Biochemist: The target is an NYN domain-containing protein from Corynebacterium, possibly just one domain of it: MYTSRNQHFLDIENLCGTPDLYPEILTSTFHDYVHVTQAAPHDQFTVSTSHHNYTVAAFALRDIRSVHLLPPRSGPDGADMALIDGIAASRLNKNVDQICIGSGDHIFAFALTRLNNLGFHTTAVSRPEACSLHITRAASRVLYLPDRTTTHITYAQEIA

The starting design is an 84-residue minibinder: MAMILLKQIEPKKNLYFALFYDKKTNKYYLLKADVSGGYMKNKTDVFDTVEELEKKFKKYVKKNFSKELQEELSKELKEGLKKV

Where do they meet?

Structural biologist: The binder's strands and loops lie against a helical stretch of the target from H51 to F59, with target residues Y22 to E24 and L69 to P72 nearby. All structures and outcomes here come from computation, not experiment. Each variant is compared with the template, the best design so far.

Biochemist: What happens with F20->L and M40->H in the binder?

Structural biologist: The pair ranks level with the template, which stays. On strand 2, F20 lies against target P23, V56 and F59, while the smaller leucine reaches only F59. In a loop, H40 keeps methionine's contact with target L69 but loses A58. New contacts from binder L31, A33 and V35 may compensate.

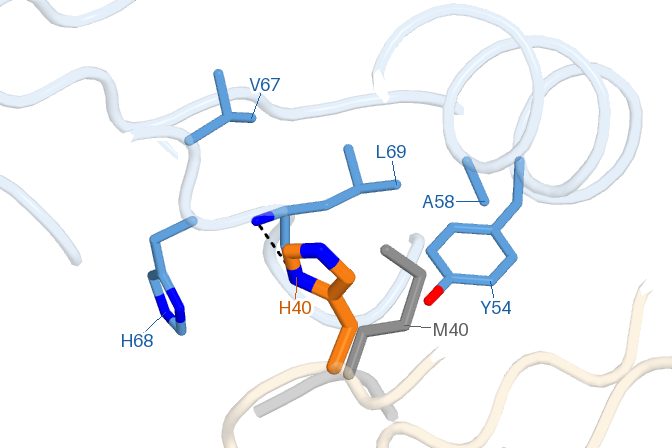
M40->H beside target Y54, A58 and L69, with the old side chain gray, the new one orange and target residues blue. The close-ups each come from a single predicted structure, whose polar contacts are dashed; the text goes by what most predictions agree on, which may be fewer bonds.

Biochemist: And E10->H?

Structural biologist: It scores below the template. The loop glutamate hydrogen-bonds to target H51, whereas histidine finds no lasting contact. A flexible carboxylate probably makes a better partner for that imidazole.

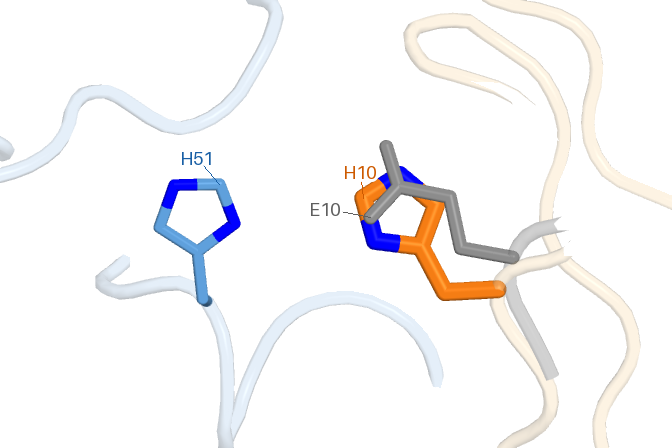
E10->H near target H51.

Biochemist: How about F20->W with Y29->M?

Structural biologist: That ranks far lower, and no reliable binding arrangement emerges. Both original rings touch target F59, with Y29 reaching it from strand 3. Tryptophan may crowd the patch and methionine gives up a flat aromatic face, but their effects can't be separated.

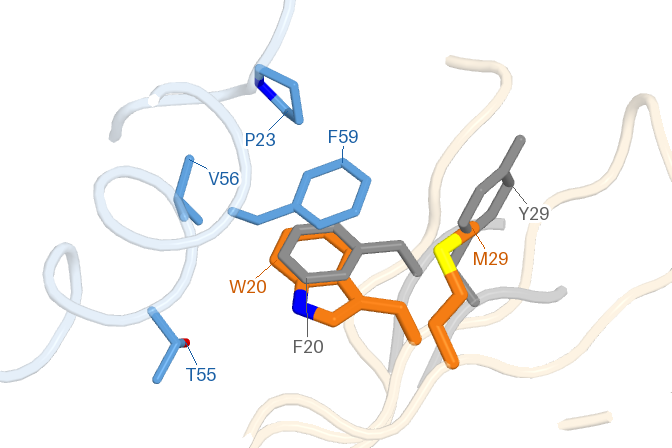
F20->W and Y29->M with target P23, V56 and F59.

Biochemist: What about F20->Y alone?

Structural biologist: The change is computed to be strongly unfavorable, leaving the binder's placement uncertain. Tyrosine adds only a hydroxyl, so I infer that the nonpolar patch of target P23, V56 and F59 has little room or no partner for it.

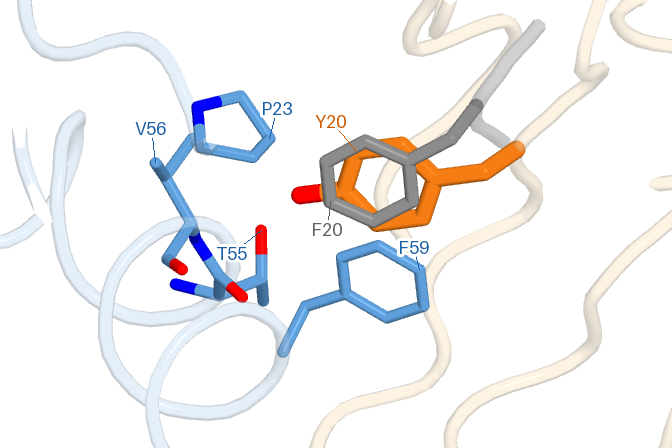
F20->Y among target P23, T55, V56 and F59.

Biochemist: Suppose E10->H is combined with Y16->E?

Structural biologist: This variant scores far below the template and has no dependable docked model. On strand 2, Y16 hydrogen-bonds to target H51 and rests against H51, Y54, T55 and P72. Glutamate is unlikely to cover that surface, which may explain why the drop exceeds that of E10->H alone.

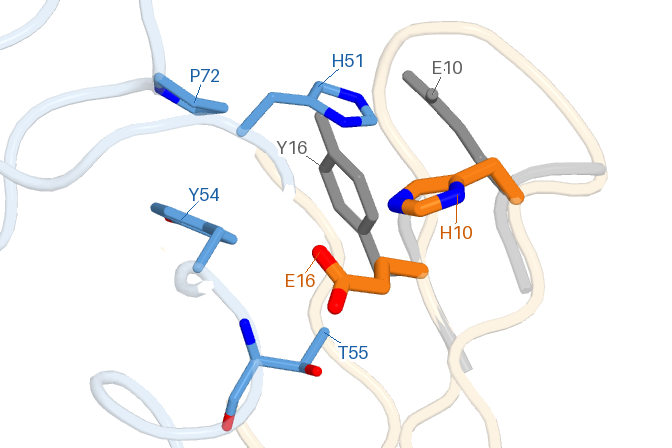
Y16->E and E10->H laid onto the earlier design's pose, with target H51, Y54, T55 and P72.

Biochemist: Then A18->S and Y29->F?

Structural biologist: Together they rank much lower, with the complex poorly defined. Strand 2's A18 sits against target T55, and Y29 against target F59. Serine might bury a hydroxyl, or the tyrosine's hydroxyl might matter in a way the contacts don't reveal.

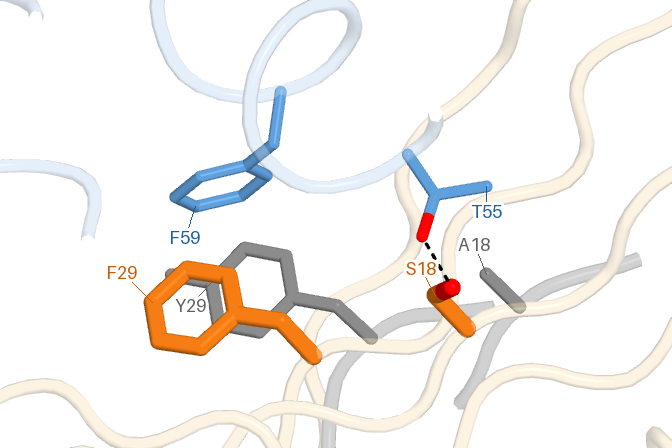
A18->S and Y29->F near target T55 and F59.

Biochemist: How does Y16->E fare with F20->L?

Structural biologist: It is computed to be very unfavorable, and again the binder isn't placed with confidence. Both strand 2 positions lose an aromatic ring that touched the target. Since F20->L was tolerated alongside M40->H, suspicion falls on Y16->E, though it isn't isolated.

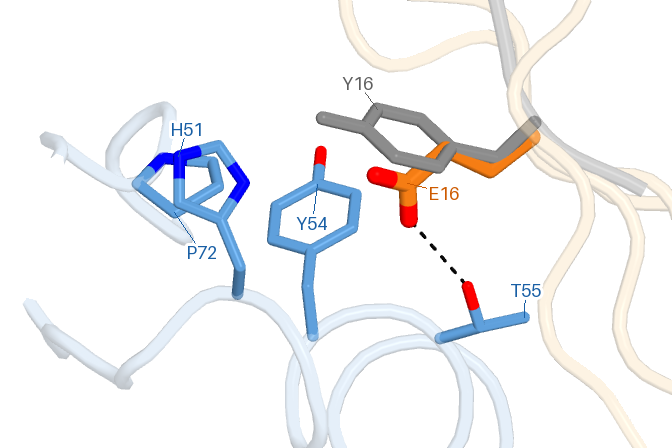
Y16->E beside target H51, Y54, T55 and P72.

Biochemist: And Q8->H with Y29->Q?

Structural biologist: They score well below the template, without a trustworthy pose. From strand 1, Q8 hydrogen-bonds to the backbone of target H51 and T55, and to the T55 side chain. A rigid imidazole may not reproduce that network, but the ring against target F59 is removed too.

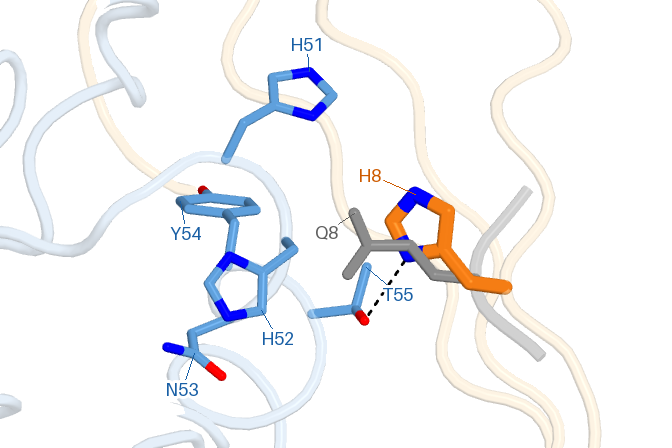
Q8->H beside target H51 to T55.

Biochemist: What does L5->H do?

Structural biologist: It ranks higher and becomes the template. On strand 1, leucine simply touches target V56. Histidine keeps that contact and adds a hydrogen bond to target T55, plausibly suiting a spot where polar and nonpolar surfaces meet. Elsewhere, binder L31 gains target A58 and V35 gains P71, while binder T44 loses F59.

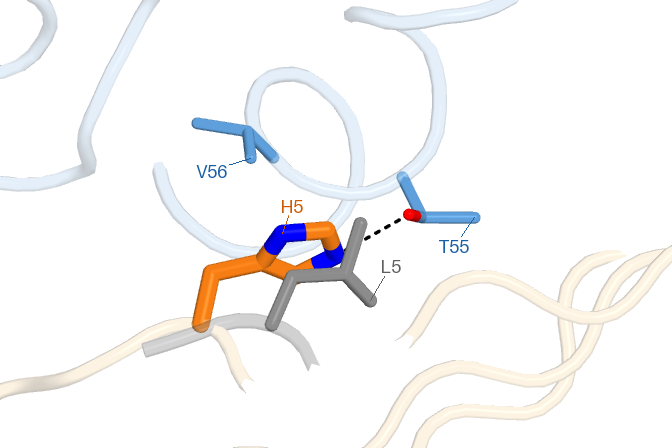
L5->H with target T55 and V56.

Biochemist: On that template, what about E10->L?

Structural biologist: The variant scores far below it. E10 only grazes target H51 in this template, and leucine makes no consistent contact. Binder H5 also loses its bond to target T55, although Y16 regains one to H51 and T44 reaches F59 and R62. The glutamate may help position the binder, but its slight contact hardly explains so large a drop.

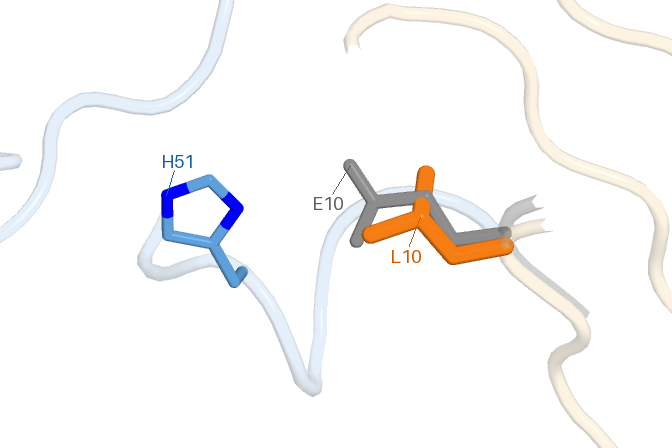
E10->L near target H51.

Biochemist: And Q8->Y?

Structural biologist: That change is computed to be strongly unfavorable. Tyrosine still leans on target T55, but glutamine's hydrogen bonds to H51 and T55 disappear, as does the one from binder H5. Added contacts from binder T44 don't make up for it. The position seems to need an amide's bonding geometry more than bulk.

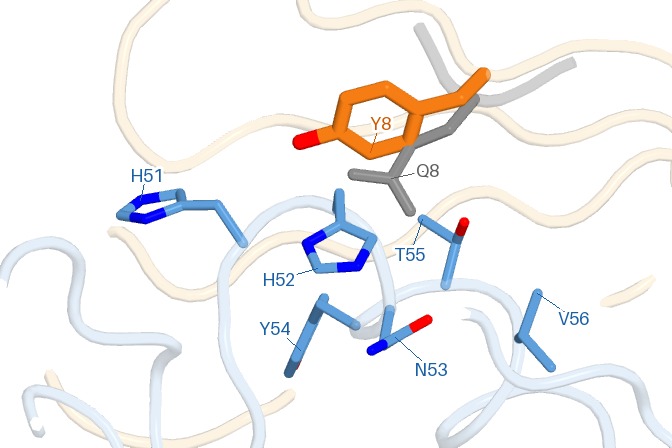
Q8->Y along target H51 to V56.

Biochemist: What of M1->G and A2->N at the N-terminus?

Structural biologist: The pair scores above the template and is carried forward. M1's contact with target Y22 gives way to G1 just brushing target E24. N2 keeps alanine's backbone hydrogen bond to E24, which needs no particular side chain. The contacts don't account for the gain, and neither change can be credited alone.

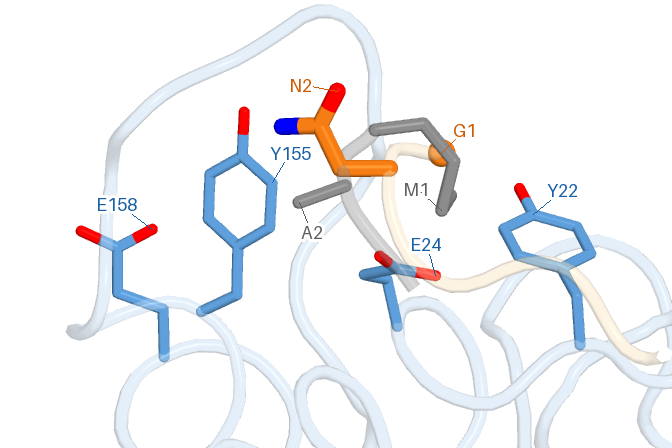
M1->G and A2->N with target Y22, E24, Y155 and E158.

Biochemist: How about L31->M and N42->P?

Structural biologist: They rank about the same as the template, so it is retained. On strand 3, methionine covers target T55, A58 and F59 as leucine does, consistent with their similar nonpolar character. On strand 4, proline touches target R62 as asparagine does. Binder Y39 picks up target H68 and L69, while binder M40 lets go of L69.

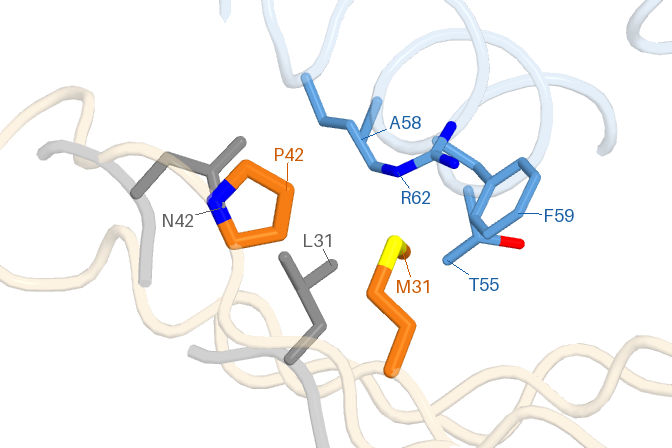
L31->M and N42->P with target T55, A58, F59 and R62.

Biochemist: And A33->E with M40->F?

Structural biologist: That combination ranks far lower, with no convincing placement on the target. Strand 3's A33 lies at the edge of target A58, and M40 rests on A58 and L69. A charge near this nonpolar surface could be costly, as could a large rigid ring.

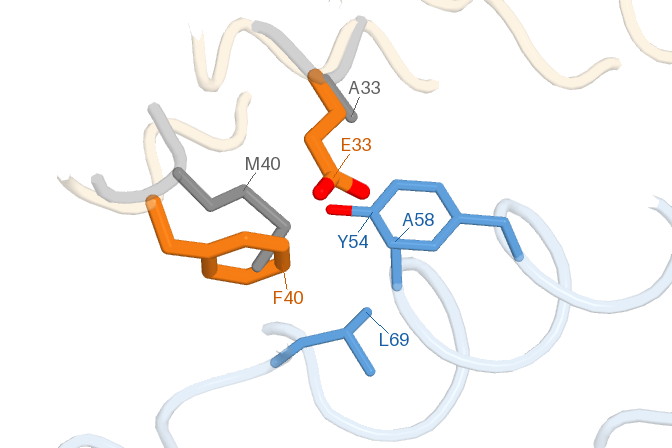
M40->F and A33->E laid onto the earlier design's pose, with target Y54, A58 and L69.

Biochemist: What happens with N14->I and Y16->V?

Structural biologist: The score falls far below the template's, and the docking becomes unreliable. The loop residue N14 only skims target P71, whereas Y16 spans target H51, Y54, T55 and P72. Valine is probably too short to replace it. That fits the Y16->E variants, although each includes another change.

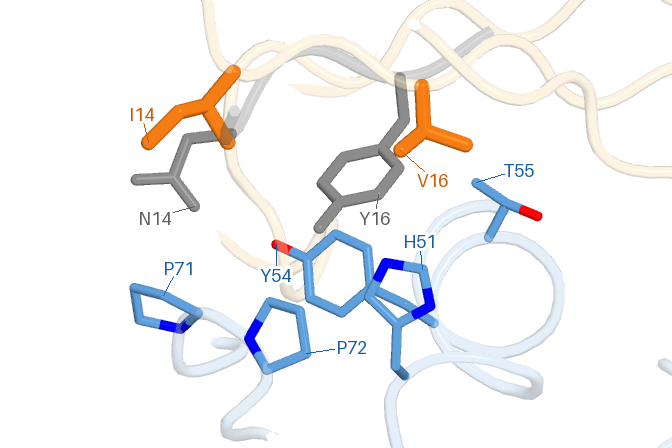
Y16->V and N14->I laid onto the earlier design's pose, with target H51, Y54, T55, P71 and P72.

Biochemist: And E10->I with Y29->H?

Structural biologist: This is computed to be very unfavorable. Histidine still touches target F59, but isoleucine loses the hydrogen bond that E10 makes to target H51 in this template, and binder H5 loses its bond to T55. The resemblance to E10->L suggests position 10 contributes, without clearing Y29->H.

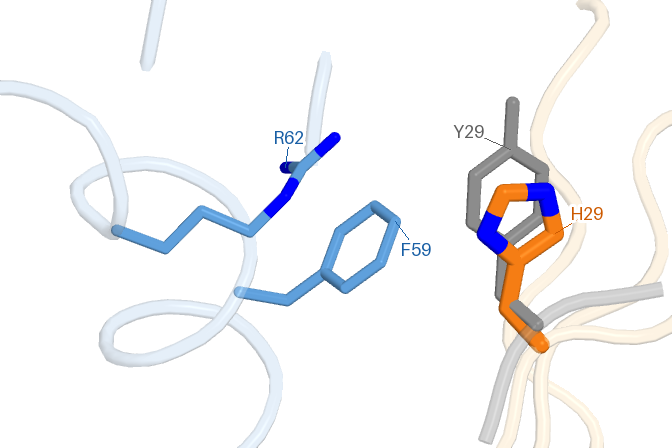
Y29->H beside target F59 and R62.

Biochemist: What about F17->L and M40->S?

Structural biologist: The variant ranks higher and takes over as the template. Strand 2's position 17 has only marginal contact with target T55 either way. S40 gives up target A58 but still touches L69, and it adds a hydrogen bond to target Y54 and a backbone-to-backbone one with L69. Binder Y39 gains target H68, and T44 gains R62. A small polar residue may let the loop settle closer, though F17->L could contribute too.

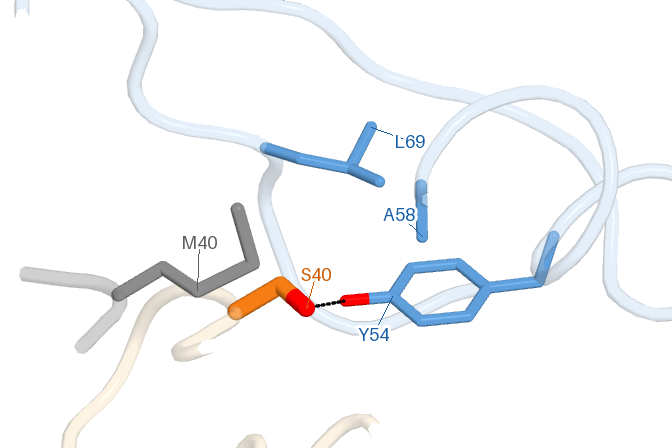
M40->S with target Y54, A58 and L69.

Biochemist: Which design is best overall?

Structural biologist: The one carrying M1->G, A2->N, L5->H, F17->L and M40->S. It ranks far higher than the start and has a confidently predicted interface, though real binding remains unknown.

Its sequence is: GNMIHLKQIEPKKNLYLALFYDKKTNKYYLLKADVSGGYSKNKTDVFDTVEELEKKFKKYVKKNFSKELQEELSKELKEGLKKV

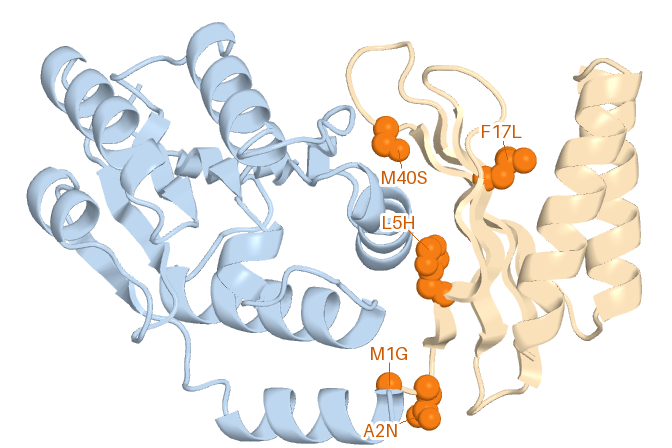
The whole final complex, with the target pale blue, the binder pale orange and side chains that differ from the start as orange spheres.

Biochemist: So what does this target want from a binder?

Structural biologist: The predictions favor hydrogen-bonding partners around target H51 and T55: glutamine at binder position 8, glutamate at 10 and histidine at 5. Beside these, they favor tyrosine at 16, spanning target H51, Y54, T55 and P72, and nonpolar cover for target P23, V56 and F59 from binder M3 and F20. Binder position 31 accepts leucine or methionine. At the edges, the best design uses backbone bonds to target E24 and L69, with a small serine at binder position 40 reaching target Y54.

In the binder, the predictions argue against rings at 8, histidine or aliphatic side chains at 10, and tyrosine at 20. With less certainty, because the changes come in pairs, they also discourage replacing Y16, A18 or Y29, using tryptophan at 20, and combining a charge at 33 with phenylalanine at 40.